The target is magnesium-dependent phosphatase-1.

Target sequence: MRPKLIVLDLDKVLWDHHNVSDLTPPFRRISERMIEDRFGEVVTLRDDVREFLSFAKRRGIKLSTCSWNHFDKALEVLKAFDLDKYFDLLMIEPHPEKQLMMERILRSLGVREEEVVYVDDRDYMLEKVRSKFPKIITIRFHPAGDCFSFRKLMELIGD

Starting minibinder sequence: NDEEFEEFLKNYDEFIDYFVELAKEYYDEYEKKGESGLSDDPDEREAQKFYVKLYEFLKKKYLQ

Predicted structure:
């Protein structure tokens, strides 16, 4: 079923790094898919992220983040990749309660839980959200999960 | 760190009772049992450690 909203975790979903809040700004883009922090630590964007975000926008599907991160740092990484412009909402807060972030996302964007797909790499986080919003469709973005590529994720969403 | 916790508490006061209650719960388990009082699941353990540190900050701020 086609969702009205896709909600994406950042770390280990959009990019390969486990926690960009551990990095030190400023961030510098060094290639189409790579940025580095002040000390040269590299963050690599996953394959087909831009294609996926464009796919959602062309279909009128809203996009939000849902991320346990320091807002200013994660925003700077998104801007360095030129990705912030794709999102209708940037939900990024420095605490682990993804279900509380999700509540604010649903309220802010005016969507019902059955209209939402939530993508995260951690089962623990998916379960926290499912416990509060059982009608949200959750997708584990992980080698042992439901998919581990944005090309496969586009197939799961469908037309 | 303390500055991040102060900003968090200021920005999230709508749910502050929820966060404080959880923080005390996980702090008490950690004080009693050490690392064995936390989850074997590393993702859950990371969240529990957030709460232990939050309560340590709260004790410092209010116990002076």
């Amino acid at each position: 079923m086609r969702p009205k909203l896709i909600v994406l975790d950042l770390d280990k979903v959009l990019w390969d790094h486990h926690n960009v809040s551990d990095l030190t700004p400023p961030f510098r883009r060094i290639s189409e898919r790579m940025i580095e922090d002040r000390f040269g630590e590299v963050v690599t964007l996953r394959d087909d992220v831009r294609e996926f975000l464009s796919f959602a926008k062309r279909r009128g599907i809203k996009l939000s983040t849902c991320s346990w991160n320091h807002f200013d740092k994660a925003l700077e990484v998104l801007k360095a990749f030129d990705l912030d412009k794709y999102f209708d909402l940037l939900m990024i807060e420095p605490h682990p309660e993804k279900q509380l972030m999700m509540e604010r996302i649903l309220r802010s964007l005016g969507v019902r839980e059955e209209e939402v797909v939530y993508v995260d790499d951690r089962d623990y986080m998916l379960e926290k959200v499912r416990s509060k919003f059982p009608k949200i469709i959750t997708i584990r973005f992980h080698p042992a999960g439901d998919c581990f590529s944005f090309r496969k994720l586009m197939e799961l969403i469908g037309d | 760190n303390d500055e991040e916790f102060e900003e968090f508490l200021k920005n999230y006061d709508e749910f502050i009772d929820y966060f404080v209650e959880l923080a005390k719960e996980y702090y008490d388990e950690y004080e009693k049992k050490g690392e064995s009082g936390l989850s074997d699941d590393p993702d859950e353990r990371e969240a529990q450690k957030f709460y232990v540190k939050l309560y340590e900050f709260l004790k410092k701020k209010y116990l002076q």

Every structure and binding effect described here is a computational prediction, not a measurement.

Consider A47->E + Q48->M, in the binder's third helix, where A47 rests against target P96 and Y124 and Q48 has no lasting contact. The pair tends to leave predicted binding alone, and the starting design remains the current lead. E47 keeps the packing, hydrogen-bonds to target Y124 and forms a salt bridge with target K128. It also brings a negative charge near target E97, which may cancel those gains. M48 stays out of the interface.

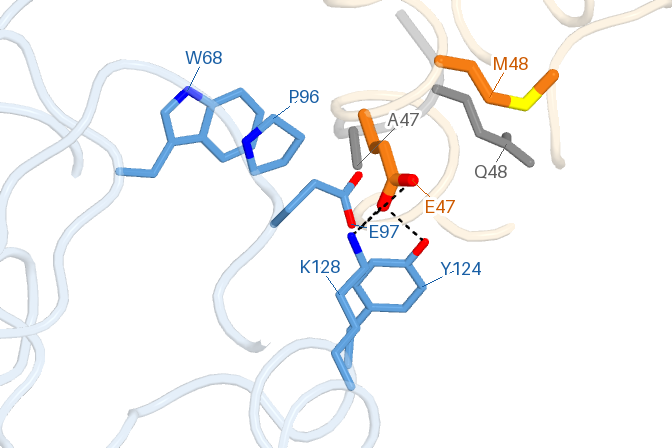
A47->E + Q48->M near target W68, P96, E97, Y124 and K128, with old side chains gray, new ones orange and target residues blue. In every panel, a dashed line is a polar contact in that particular model; the text goes by what most predictions agree on, which may be fewer bonds.

In the same helix, E44->P + A47->G changes two residues that lean on target Y124, with A47 also touching target P96. When it comes to this pair, predicted binding gets much worse, and no reliable bound structure emerges. Proline lacks a backbone hydrogen-bond donor and glycine makes the chain more flexible, so either could loosen the helix as well as reduce its packing.

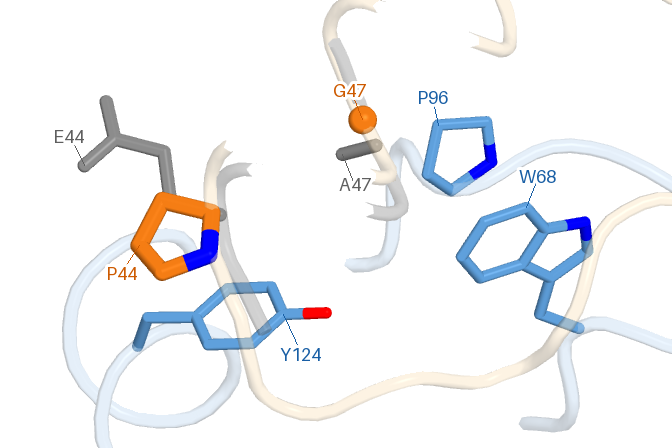
E44->P + A47->G, with target W68, P96 and Y124.

Y12->L + F19->L + L22->E + G37->A spans the second helix and the loops around it. Binder Y12 lies against target E93 and H95, and F19 against target H95, E97 and L100; L22 grazes target E97, and G37 has no stable partner. Per the model, the set probably impairs recognition of the target. L19 only brushes target E97, and the other new residues hold no contact. The leucines likely lack the reach and flat surface of the rings they replace.

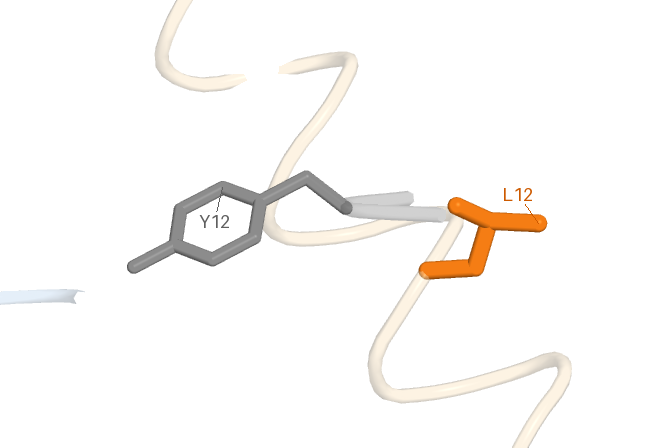
Y12->L, with the old binder overlaid on the new pose and no target residue near enough to draw.

E4->D + F19->L + D41->I + D43->A involves all three helices. Binder E4 touches target H70, F19 covers target H95, E97 and L100, D41 skims target Y124, and D43 meets Y124 while forming a salt bridge with target R122. The combination is predicted to render the binder far less potent at binding the target. The model cannot place it with confidence. Losing a ring and a charge pair together is a plausible cause, though no edit is isolated.

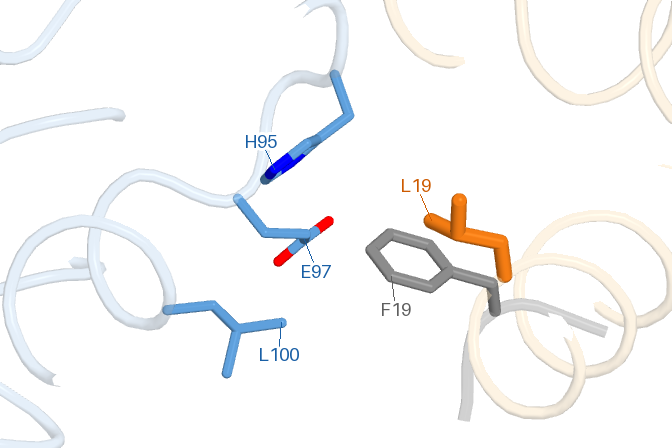
F19->L, overlaid on the earlier design's pose, with target H95, E97 and L100.

F19->S + D43->I + E44->F replaces the same ring and the two acids that sit against target Y124, including the D43 partner of target R122. This variant vs. the current lead: much weaker in the prediction, with no dependable placement on the target. Serine offers little of phenylalanine's nonpolar surface, and isoleucine cannot pair with arginine's charge, so two parts of the interface may suffer at once.

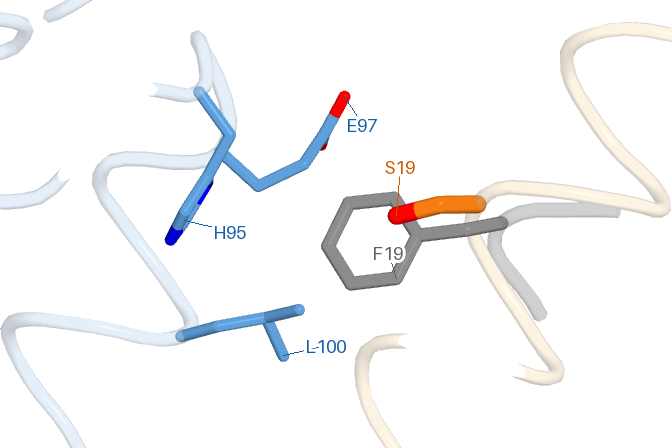
F19->S, placed on the earlier design's pose, beside target H95, E97 and L100.

Consider Y12->L + L22->Y + A47->G. Binder Y12 contacts target E93 and H95, L22 just reaches target E97, and A47 fits against target P96 and Y124. These edits tend to worsen modelled binding sharply. With no trustworthy complex to inspect, the likely suspects are the leucine and the glycine, each already seen in a weaker variant. The effect of Y22 cannot be separated from theirs.

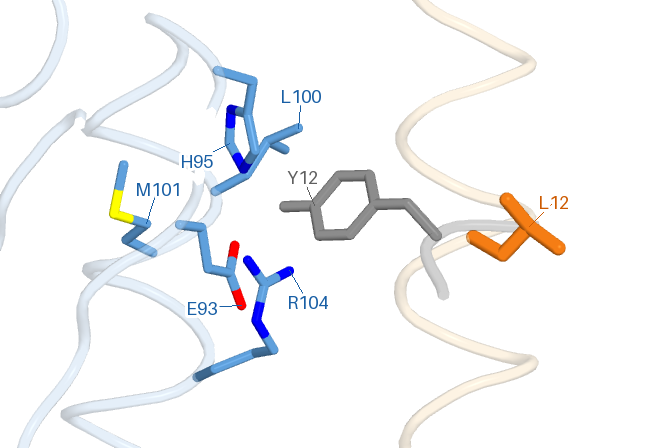
Y12->L, with target E93, H95, L100, M101 and R104.

E4->D + F8->Y alters the first helix, where E4 touches target H70 and F8 lies across target P94 and H95. Now, when it comes to this pair, predicted binding gets better, and the variant becomes the current lead. D4 settles against target P94, while Y8 keeps target H95. Elsewhere, binder Y12 gains a hydrogen bond to target E93, and binder Y18 gives up its bonds to target E97 and Q99. The benefit may come from a small reseating of the helix that suits Y12.

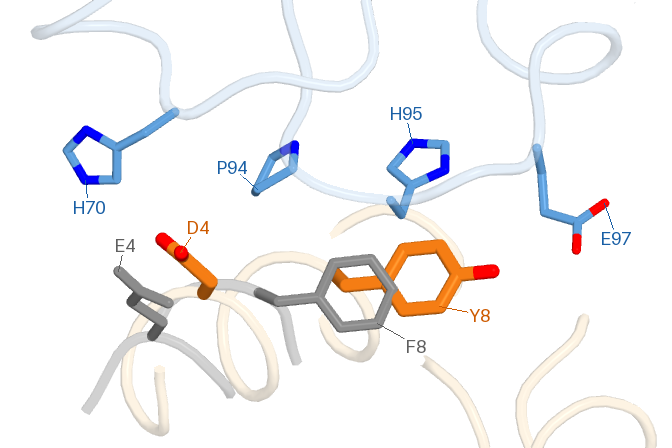
E4->D + F8->Y, with target H70, P94, H95 and E97.

N11->T + Y12->L sits where the first helix runs into a loop. N11 grazes target R104, while Y12 hydrogen-bonds to target E93 and nestles among target H95, L100 and R104. Per the model, the pair probably impairs recognition severely. Neither new residue holds on to the target, the binder shifts, and its D4 and Y8 lose their packing. Leucine has neither ring nor hydroxyl, and the spread of the damage suggests that Y12 helps position the whole first helix.

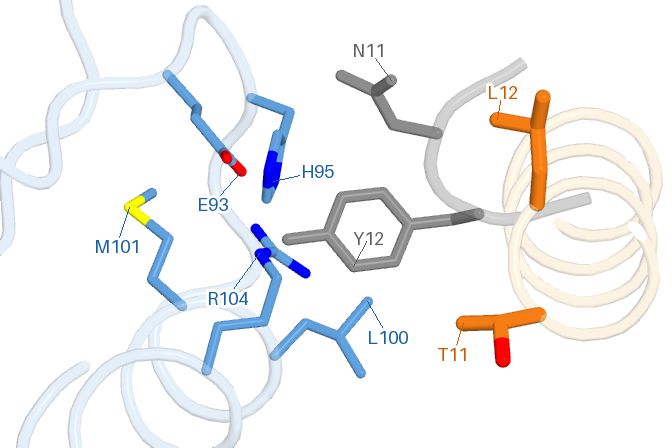
N11->T + Y12->L, with target E93, H95, L100, M101 and R104.

A47->L + F50->S changes adjacent turns of the third helix, where A47 meets target P96 and Y124 and F50 spans target W68, H95 and P96. The edits render the binder far less potent in the prediction, and its bound position becomes uncertain. Serine probably leaves that patch of rings uncovered, while leucine may crowd a space that fits alanine.

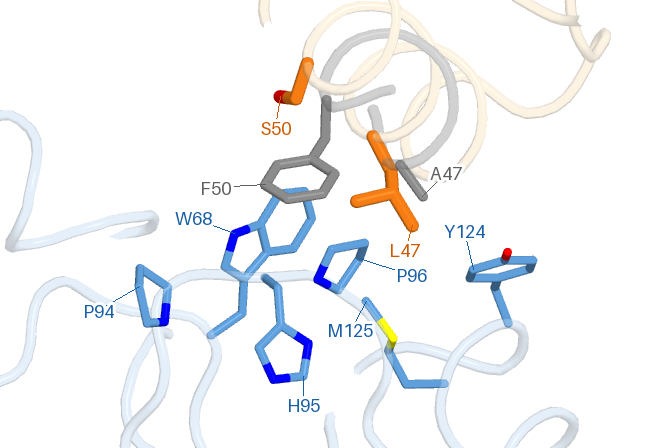
A47->L + F50->S, overlaid on the earlier design's pose, with target W68, P94, H95, P96, Y124 and M125.

D41->M + E44->V exchanges two acids near target Y124, which D41 skims from a loop and E44 presses on from the third helix. This pair vs. the current lead: weaker, as computed. V44 still touches the tyrosine, and M41 finds no lasting partner. The contacts change too little to explain the result, though valine's low preference for helices may contribute.

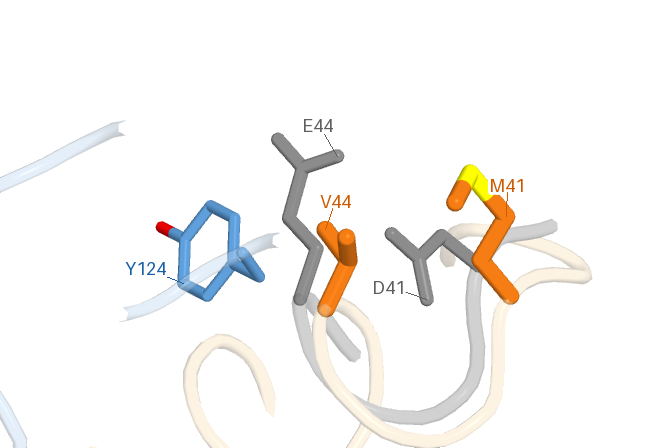
D41->M + E44->V beside target Y124.

Consider N11->E + D43->F + E46->D. Binder N11 brushes target R104, D43 rests on target R122 and Y124, and E46 lies against target W68 while forming a salt bridge with R122. The set tends to worsen predicted binding greatly. F43 and D46 preserve the packing, but the bridge from position 46 disappears, probably because aspartate is one carbon shorter. E11 gains a salt bridge with target R104, although repulsion from nearby target E93 may offset it.

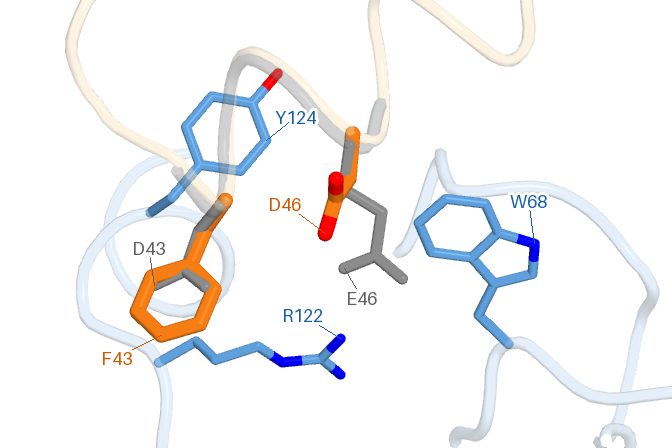
D43->F + E46->D, with target W68, R122 and Y124.

N11->W + F19->M + E46->V changes the binder's light contact with target R104, its F19 ring on target L100, and its acid at target W68 and R122. When it comes to these edits, modelled binding gets much worse. W11 leans on target R104, M19 moves to target H95, and V46 retains W68 without the salt bridge. The binder also shifts, and its Y12 loses the hydrogen bond to target E93. The new nonpolar contacts apparently cannot replace these polar ones.

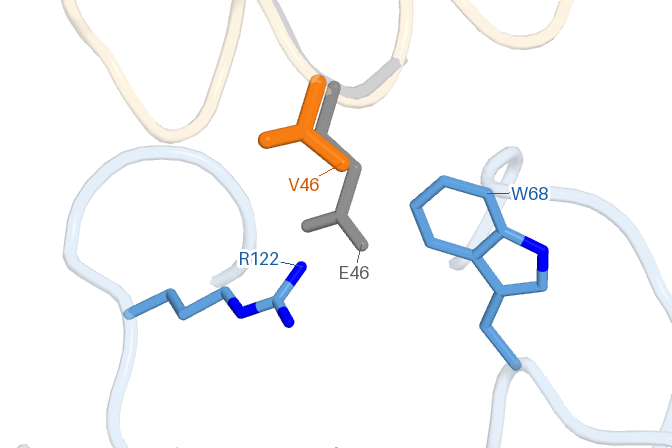
E46->V, with target W68 and R122.

D4->M + E46->I replaces the acid resting on target P94 and the one engaging target W68 and R122. Per the model, this probably impairs recognition by a wide margin. M4 and I46 keep P94 and W68, respectively, but the salt bridge is gone, and binder Y12 loses its bond to target E93 and its packing with target L100 and R104. The missing R122 bridge is common to these E46 variants, making it a likely cause, though M4 may share responsibility.

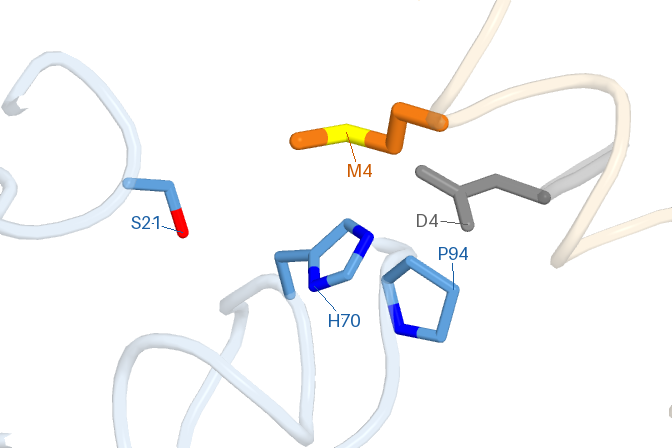
D4->M, with target S21, H70 and P94.

Y8->F + K10->L + F15->H affects the first helix and the following loop. Binder Y8 touches target H95, K10 has no regular contact, and F15 lies on target L100. These edits are predicted to render the binder more potent, and the variant becomes the current lead. The restored F8 meets target H95 and E97, H15 keeps L100, and L10 stays off the target. These modest changes do not explain the gain, but the hydroxyl at position 8 appears dispensable.

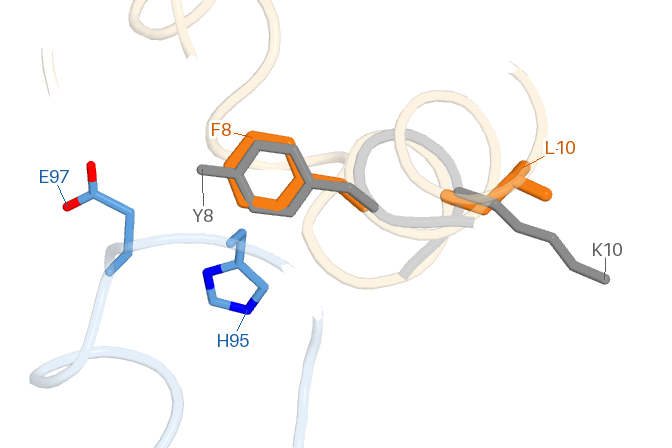
Y8->F + K10->L, with target H95 and E97.

In the same region, E7->G + F8->V + N11->S + E14->D changes the ring on target H95 and E97, the asparagine whose backbone hydrogen-bonds to target R104, and two acids without stable contacts. This set vs. the current lead: stronger in the prediction, so all four edits carry forward. V8 fits against target P94 and H95, and S11 adds a side-chain hydrogen bond to R104 while keeping the backbone one. Binder Y18 and F19 regain target E97. Smaller side chains may allow a closer fit, though no single edit can take the credit.

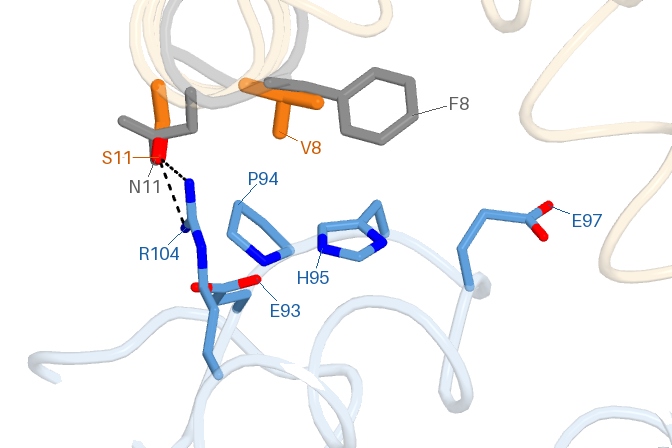
F8->V + N11->S, with target E93, P94, H95, E97 and R104.

Consider Y12->R + H15->Y, in the loop after the first helix. Both old residues touch target L100, and Y12 also lies against target H95 and hydrogen-bonds to target E93 and R104. The pair tends to worsen computed binding. R12 forms a salt bridge with E93 and bonds to the L100 backbone, and Y15 bonds to target E103. However, R12 leaves H95 and puts a positive charge beside R104, which loses its bond to the side chain of binder S11. Those costs seem to outweigh the additions.

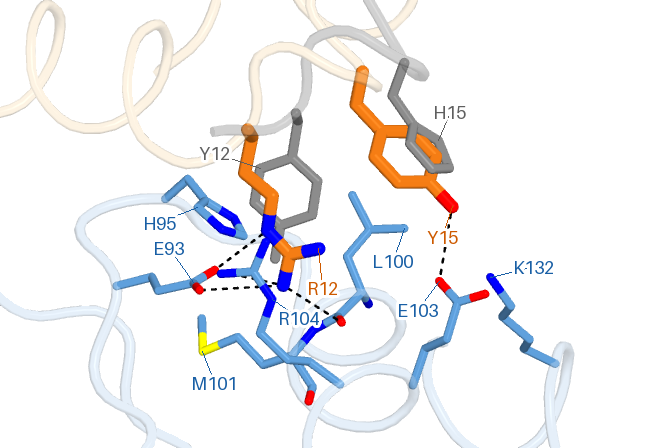
Y12->R + H15->Y, with target residues including E93, H95, L100, E103 and R104.

V8->H + Y12->K replaces the valine on target P94 and H95 and the tyrosine linking target E93 and R104. Now, when it comes to this pair, predicted binding gets far worse. H8 lies against target E93 and P94, K12 holds no contact, and binder S11 loses its bonds to R104. Binder D13 and D14 form salt bridges with that arginine instead. A flexible, positive lysine seems poorly suited to a site that takes a neutral ring beside R104.

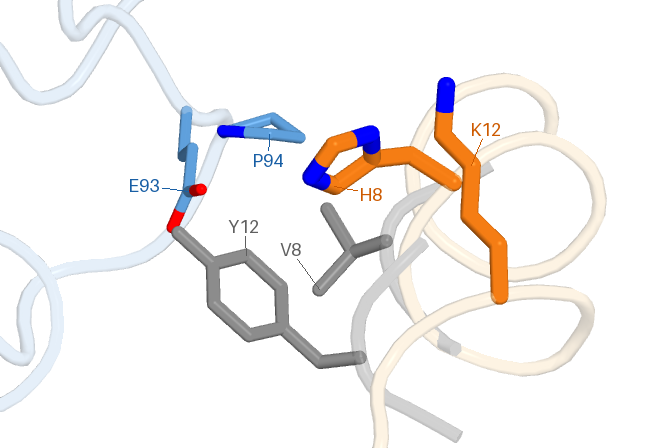
V8->H + Y12->K, with the old binder overlaid on the new pose, near target E93 and P94.

The best design overall carries E4->D + E7->G + F8->V + K10->L + N11->S + E14->D + F15->H. It is predicted to bind far better than the starting design, and its interface is modelled with confidence.

Final sequence: NDEDFEGVLLSYDDHIDYFVELAKEYYDEYEKKGESGLSDDPDEREAQKFYVKLYEFLKKKYLQ

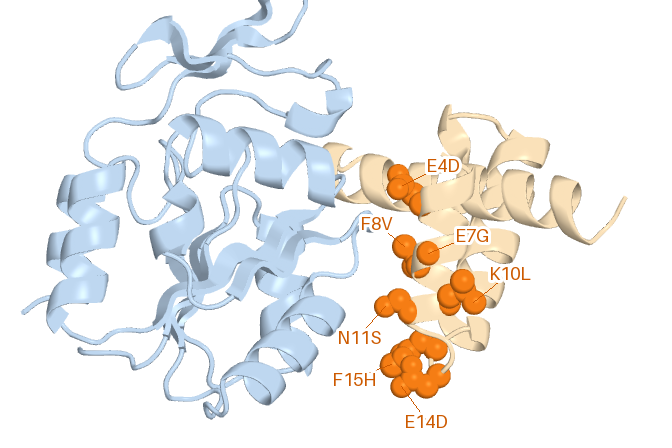
The whole final complex, with the target pale blue, the binder pale orange and side chains that differ from the start as orange spheres.

The predictions favor a binder that covers the target's E93 to E97 stretch and neighboring L100 with aromatic side chains, supported by polar contacts to target R104 and R122. At binder position 12 they favor tyrosine, which packs while hydrogen-bonding to both E93 and R104. Every variant with leucine, arginine or lysine there fares worse. Phenylalanine is favored at position 19, over target E97 and L100, and at position 50, over target W68, H95 and P96. Binder Y18 and Y51 hydrogen-bond to target E97, though neither is varied.

Along the third helix, the predictions favor glutamate at 46 to reach target R122, alanine at 47 with glutamate apparently tolerated, and the existing acids at 43 and 44. The first helix and its loop allow more change: the best design has aspartate at 4 bonding to target H70, a compact valine at 8 on target P94 and H95, serine at 11 bonding to target R104, and histidine at 15 on target L100.

The predictions argue against removing the rings at 12, 19 or 50, shortening or neutralizing E46, making the acids at 41, 43 and 44 nonpolar, and putting proline or glycine in the contact face of the third helix. Because every variant combines edits, these preferences are inferences and not isolated effects.